Scientist: How does a small helical binder grip a site where aromatic and aliphatic side chains lie among charged ones, spread over strands and loops? The target is a Bacillus protein known as group-specific protein.

Its sequence is: MKHIKSTLPIQLFEKKYFNIVIAGRTMATIEVLCFDENKYAAQAKIIETNKEISTAVCNPSCFKTLDDALQEIVSLIDEEIKDNDWVKKTIVNTK

The starting minibinder is: MTIEEQFVEFLRPTIEFVREQRLSKYDAERQIAIGEYNFGKANPEVPDRVLAKFAQRVVDRIYNQ

Here is the predicted structure of the unmutated complex.
């Protein structure tokens, strides 16, 4: 484990970034704040509308894995963009 | 004091910062999540879902009626 030193009483938290891409177009961005191996908080922005989404539990205590945090925020994004014209067009075209 | 009252008191400096800086709900939720993480470390007997509920109530009090 790396030790990062500071002369100040800092806390250092990793942030992971993801893009939601459908047929080559970025529809949303995701940020996940990683507190430790067992605690994550996810937030997202919808590109077209600039709408901001946080999980109902945008806090580290309810998500024990990165995948759990991602699954929750992805489900919320799905609901926000399911009726988008680009999304509907791509669903029809992939059948 | 109830555990929820202790949570709110622990987060009071964070709540004041959020209000003073007029942070968006999005940015405030990040600040509150950090405070919640630190409270949870200091109070490991409190279940995670309870902490999440407390944190959501703090956010709601700041941004909702």
């Amino acid at each position: 484990m790396k030790h990062i030193k500071s002369t100040l009483p800092i806390q250092l938290f990793e942030k992971k970034y993801f893009n939601i891409v459908i047929a080559g177009r970025t529809m949303a961005t995701i940020e996940v704040l990683c507190f430790d191996e067992n605690k994550y908080a996810a937030q997202a922005k919808i590109i077209e509308t600039n709408k901001e989404i946080s999980t109902a539990v945008c806090n580290p205590s309810c998500f024990k894995t990165l995948d759990d945090a991602l699954q929750e925020i992805v489900s919320l994004i799905d609901e926000e963009i399911k009726d988008n014209d680009w999304v509907k067009k791509t669903i029809v075209n992939t059948k | 004091m109830t555990i929820e009252e202790q949570f709110v008191e622990f987060l009071r400096p964070t709540i004041e910062f959020v209000r003073e800086q007029r942070l968006s709900k999005y940015d405030a939720e990040r600040q509150i999540a950090i405070g919640e993480y630190n409270f949870g470390k200091a109070n490991p007997e409190v279940p995670d879902r309870v902490l999440a509920k407390f944190a959501q109530r703090v956010v709601d009090r700041i941004y909702n009626q």

Colleague: It has to suit both kinds of chemistry at once. All structures and effects we discuss are computed predictions, unverified by measurement.

Scientist: Take Y26H with A52Q. Binder Y26, on helix 2, lies against target Q43, K45 and E52, while binder A52, on helix 3, grazes target V57, N59 and C62. Is the pair enhancing, neutral or detrimental for affinity?

Colleague: Detrimental, by prediction, so the start remains the running best. H26 keeps a backbone hydrogen bond to target Q43 but loses K45, while Q52 hydrogen-bonds to target N59. The smaller ring may cover the strands less well, though either mutation could be responsible.

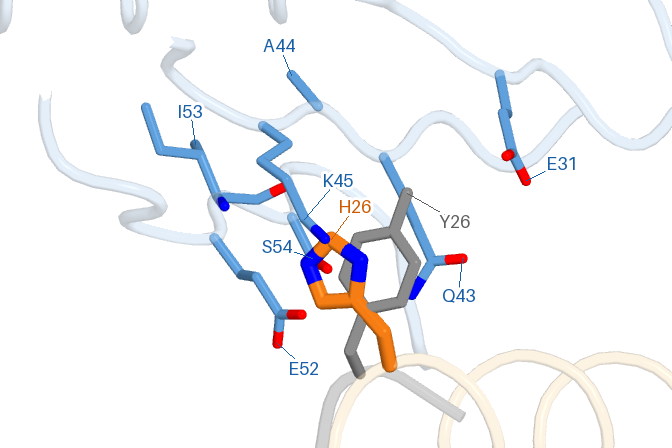
Y26H near target Q43, K45 and E52, with the old side chain gray, the new one orange and target residues blue. Only one of the repeated predictions is pictured each time, with dashes for its possible hydrogen bonds; a bond that most other predictions lack is treated as absent in the text.

Scientist: Binder R30 sits near the like charge of target K15. Binder Y37, also on helix 2, touches target F13, F35 and K39 and hydrogen-bonds to D36. Following R30Q and Y37R, how does binding compare?

Colleague: It is predicted to be far worse, with no reliable placement of the binder. Losing an aromatic ring beside two phenylalanines is a plausible cost, but that mutation is not isolated.

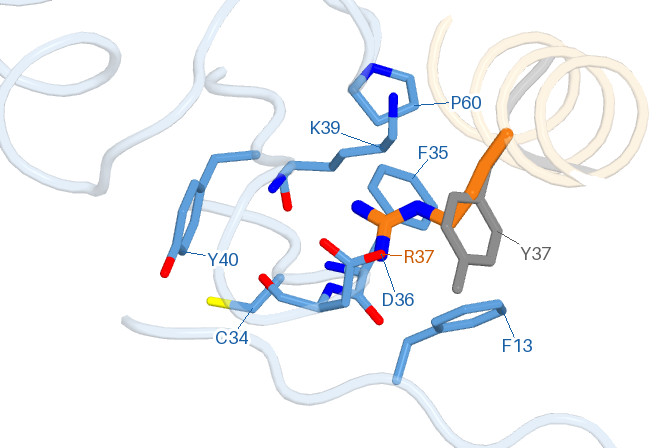
Y37R, laid onto the earlier design's pose, near target F13, F35, D36 and K39.

Scientist: Would V8E with R30E help or hurt? Binder V8, on helix 1, has no lasting target contact, and R30 is that neighbour of target K15.

Colleague: Help, the predictions say, and this becomes the running best. E30 forms a salt bridge with target K15, and binder Y26 gains a hydrogen bond to target E31 and contact with A44. E8 finds no steady partner. Turning repulsion into attraction is a likely explanation, although the gain belongs to the pair.

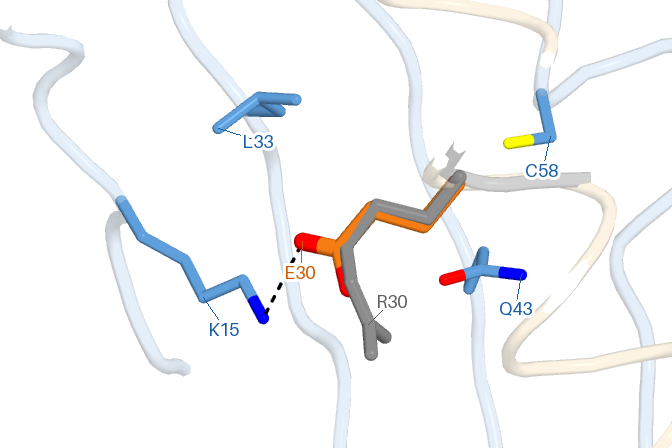
R30E beside target K15, L33 and Q43.

Scientist: Next are E29W, A33G, L51K and A52I. Binder E29 hydrogen-bonds to target S54 and touches C58, binder A33 rests on target P60, and binder L51 and A52 skim the target loop around S61. True or false: binding changes very little.

Colleague: False; predicted binding deteriorates, and the mutant is dropped. W29 meets target Q43, V57 and C58, and I52 meets target N59 and C62. However, G33 makes only faint contact and K51 approaches the positive target K39. Lost packing and repulsion may outweigh the additions.

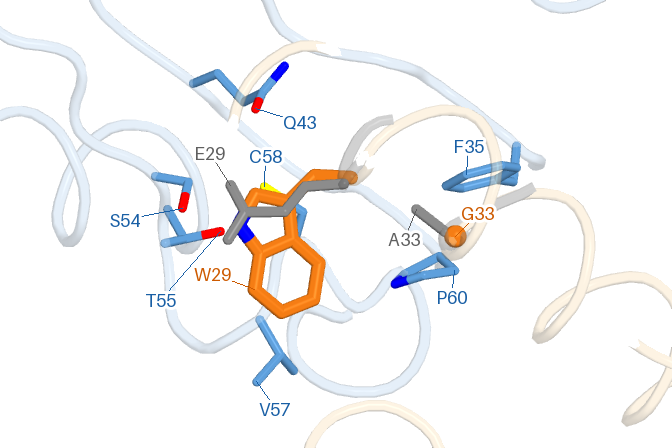
E29W and A33G near target Q43, S54, C58 and P60.

Scientist: I wonder how E29Q, A33R, I34A and A52R affect recognition. Binder I34 lies against target L33 and F35, and the other three have the contacts just described.

Colleague: Predicted recognition suffers greatly, so none is kept. No dependable pose emerges to explain why. Trimming a hydrophobic side chain while adding bulky charges could spoil the fit.

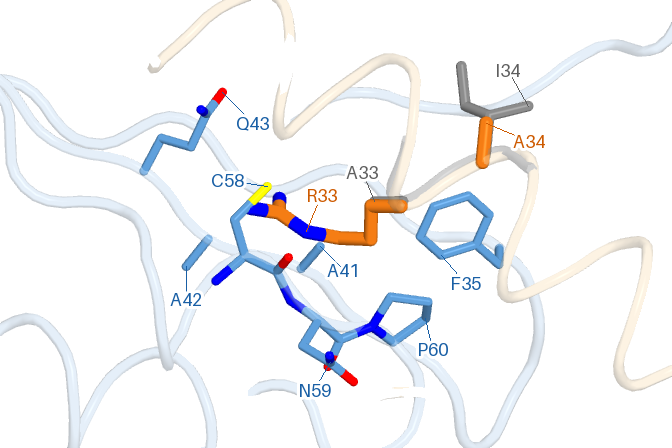
A33R and I34A, laid onto the earlier design's pose, near target F35, A41 and P60.

Scientist: How would you classify E29R alone, replacing the binder glutamate that touches target S54 and C58?

Colleague: Neutral for predicted affinity, so the running best stands. R29 still hydrogen-bonds to target S54, adds a bond to the T55 backbone and leans on Q43. The sign of the charge seems to matter little here.

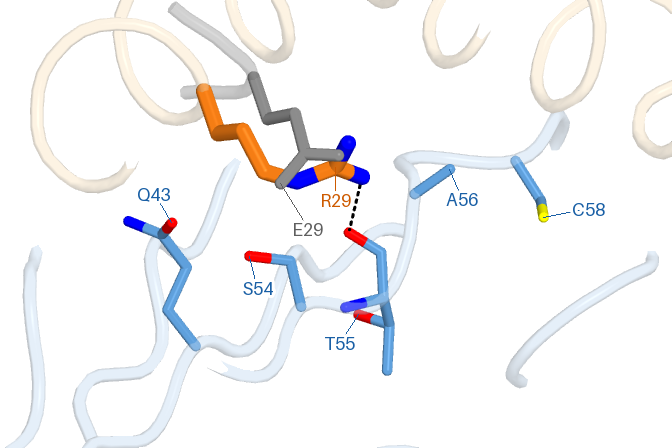
E29R beside target Q43, S54 and T55.

Scientist: Binder A52 only brushes target N59, S61 and C62. After A52V, how does the mutant compare with the running best?

Colleague: It is expected to bind better, and is carried forward. V52 settles against all three loop residues, and binder E36 gains a hydrogen bond to the backbone of target S61. In this setting, valine probably fills space that alanine leaves open.

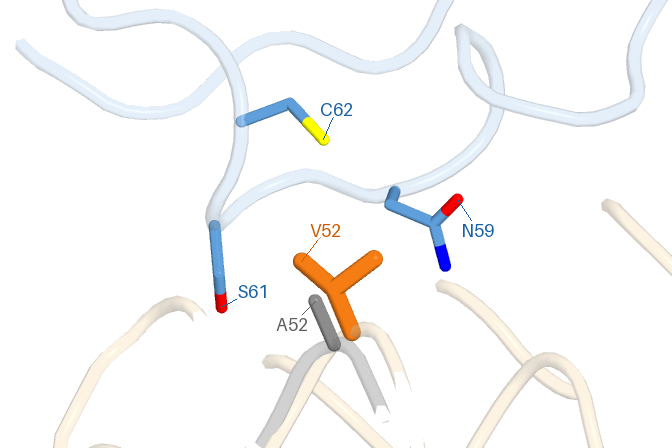
A52V beside target N59, S61 and C62.

Scientist: Would A33L with Q56N help or hurt? Binder A33 now rests on target C58 and P60, and binder Q56 grazes target A56 and N59.

Colleague: Hurt, as modelled, so both are set aside. The leucine reaches target F35, A41 and A56 instead, while binder E36 loses its hold on target N59, P60 and the S61 backbone. The extra bulk may shift how this version of the binder meets the loop.

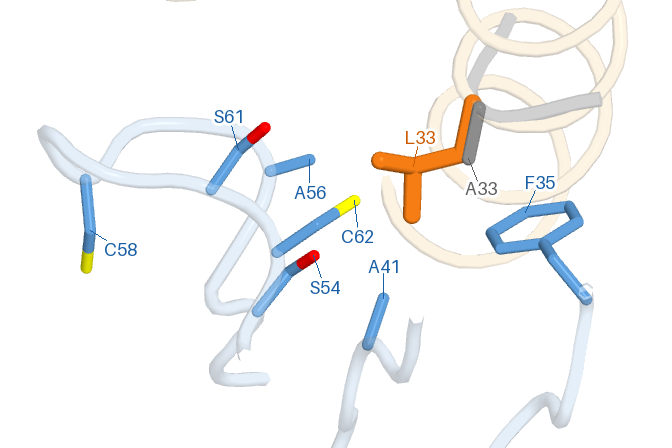
A33L among target F35, A41, A56 and C58.

Scientist: Consider Y26L, Y37N, N38L and A55I. The binder's tyrosines cover the target patches around Q43 and F35, its N38 hydrogen-bonds to target Q11, and its A55 skims target N59. True or false: these leave binding much as it is.

Colleague: False; computed binding deteriorates sharply, and the running best stays. The mutant has no trustworthy pose. Removing both rings and a polar partner may strip away too much, but the individual costs are unknown.

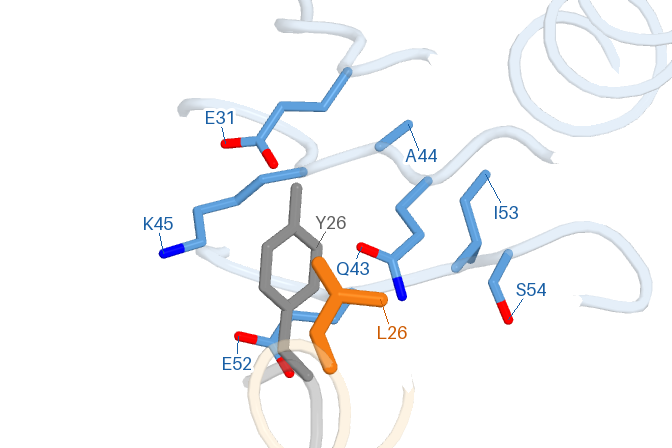
Y26L near target E31, Q43, K45 and E52.

Scientist: What happens to recognition with A33L and D48L? Binder A33 touches target C58 and P60, while D48, on helix 3, forms salt bridges with target K39 and K64 and touches S61.

Colleague: It suffers badly in the prediction, and neither is kept. Binder L33 meets target A41 and A56, but L48 hardly reaches the loop and cannot pair with lysines. The drop exceeds that of the previous A33L mutant, suggesting that the acid matters.

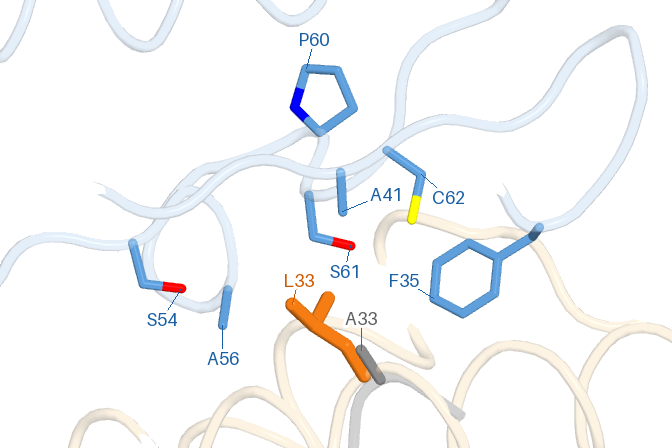
A33L near target A41, A56 and P60.

Scientist: Classify Y26F, E30S, D48G and V52G together. Binder Y26 hydrogen-bonds to target E31, the two binder acids pair with target lysines, and binder V52 sits against the loop.

Colleague: Strongly detrimental to predicted affinity, so the running best holds. F26 retains most of the ring's packing but has no hydroxyl for target E31. The acids' salt bridges vanish, and G52 merely grazes target V57. These losses probably add up, and glycines may also loosen helix 3.

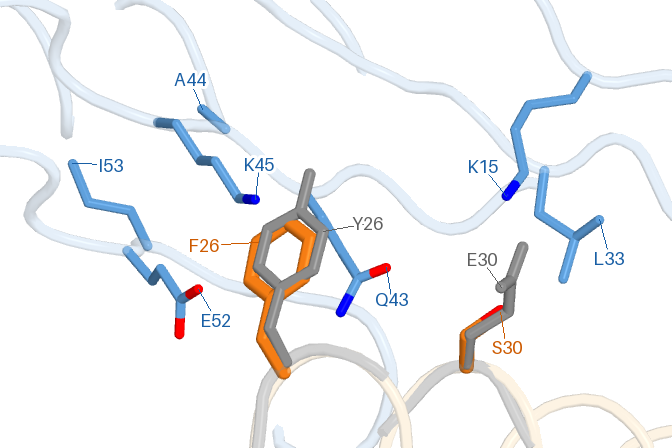
Y26F and E30S near target K15, Q43, K45 and E52.

Scientist: How does Q56N compare on its own, given binder Q56's light contact with target A56 and N59?

Colleague: It is predicted to bind comparably, and is not adopted. N56 just brushes target N59, so little is lost. That points to the leucine as the likelier cost in the earlier A33L and Q56N pair.

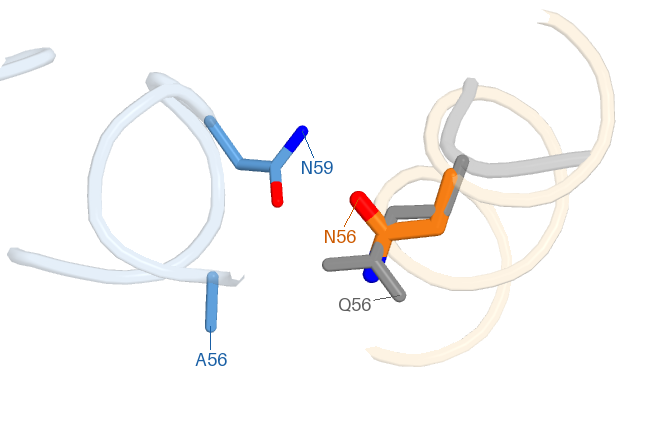
Q56N beside target A56 and N59.

Scientist: Would Y26H, I34M, E36V and A55E help or hurt? Binder Y26 covers the strands around target Q43, and binder I34 touches target F13, L33 and F35. Binder E36 hydrogen-bonds to target N59 and S61, and binder A55 grazes that N59.

Colleague: Hurt, and heavily, by prediction, so none carries forward. With no credible pose, the contacts cannot supply a reason. Disturbing the strand and loop contacts together may be too much.

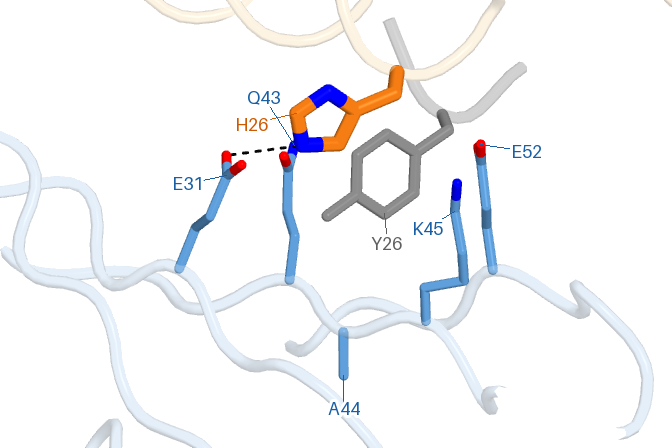
Y26H near target E31, Q43, A44 and K45.

Scientist: Now E29L, A33L, V52A and Q56K. Binder E29 and A33 between them touch target S54, C58 and P60, binder V52 lies on the loop, and binder Q56 skims target A56 and N59. True or false: binding hardly changes.

Colleague: False; predicted binding improves, giving a new running best. Binder L29 lies on target S54 and A56, binder L33 on target A41 and A56, and binder K56 on target V57. Binder E36 again loses loop contacts, but A52 now fits against target N59, P60 and S61, and binder R49 gains a backbone hydrogen bond to target N59.

A33L thus fares differently in new company. Perhaps the leucines, a helical turn apart, form one hydrophobic patch while the smaller alanine lets the loop settle. No single mutation can take the credit.

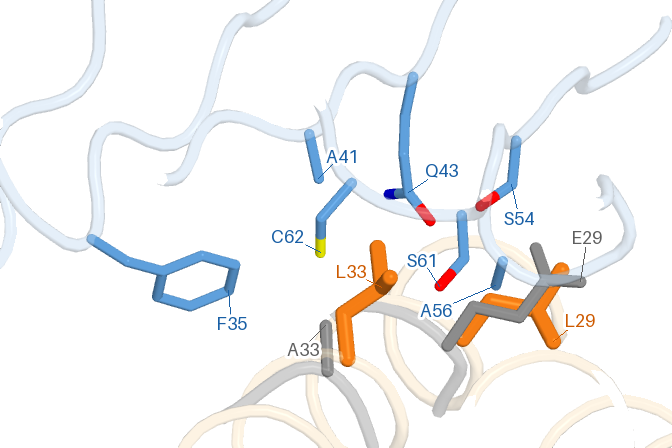
A33L and E29L near target A41, S54 and A56.

Scientist: I wonder what L29M does for recognition, with that binder leucine resting on target S54 and A56.

Colleague: Modelled recognition looks essentially the same, so leucine stays. M29 touches the same residues, and binder L33 adds contact with target Q43. Either nonpolar chain appears to cover this spot adequately.

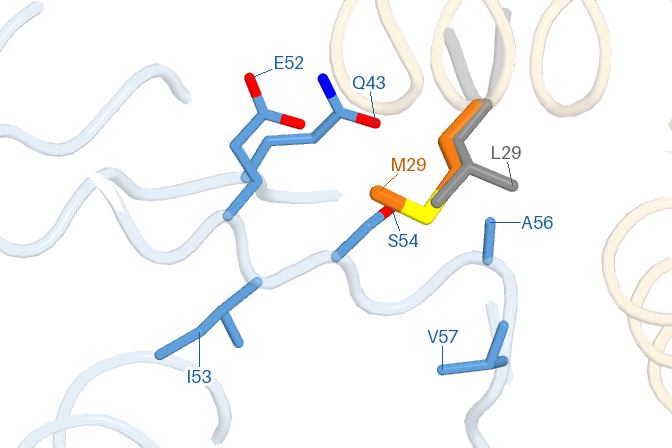
L29M beside target Q43, S54 and A56.

Scientist: How do you classify Y26R, L29F, Y37H and R49Q? Binder Y26 and Y37 hydrogen-bond to target E31 and D36 amid their packing, binder L29 touches target S54 and A56, and binder R49 has its backbone bond to target N59.

Colleague: Highly detrimental to expected affinity, and not retained. R26 forms a salt bridge with target E31 but leaves A44 and K45. H37 bonds to target K39 instead of D36, and binder D48 loses its bridge to that lysine. F29 and Q49 preserve the earlier contacts, so suspicion falls on the tyrosine replacements, without proof.

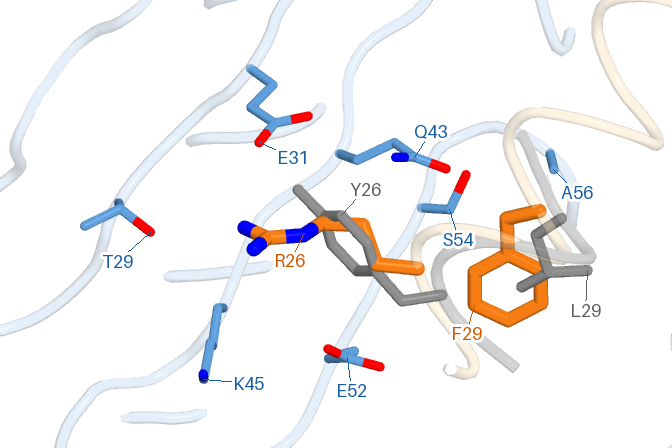
Y26R and L29F near target E31, Q43, S54 and A56.

Scientist: Which design is best overall?

Colleague: The one carrying V8E, E29L, R30E, A33L and Q56K, with position 52 back at alanine. Its predicted binding is far better than the start's, and its interface is modelled with confidence.

Its sequence is: MTIEEQFEEFLRPTIEFVREQRLSKYDALEQILIGEYNFGKANPEVPDRVLAKFAKRVVDRIYNQ

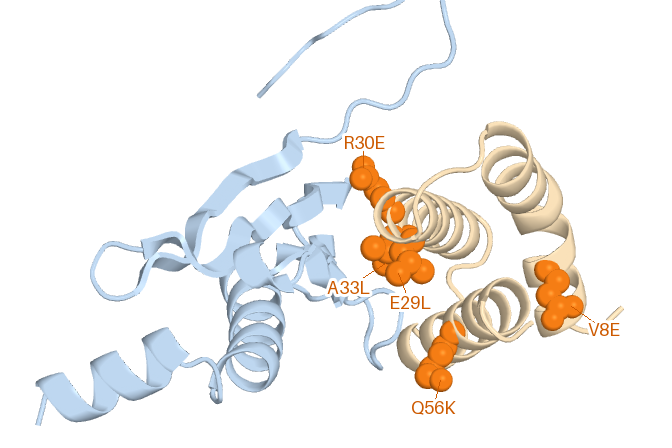
The final complex, with the target pale blue, the binder pale orange and side chains that differ from the start as orange spheres.

Scientist: So what does this target want from a binder?

Colleague: The predictions favor a helix 2 with tyrosines at 26 and 37, each combining ring packing with a hydrogen bond to a target acid. They favor I34 against target F13 and F35, and acids at 30 and 48 facing target K15 and K39. Binder E36 and N38 supply hydrogen bonds to target S61 and Q11.

Binder position 29 tolerates several side chains, while 33 and 52 seem to depend on their neighbours: valine at 52 suits alanine at 33, and leucine at 33 is favored only alongside L29, A52 and K56. The predictions argue against replacing the tyrosines, putting glycine at the interface or setting positive charges beside the target's lysines, though those warnings rest on mutations made in combination.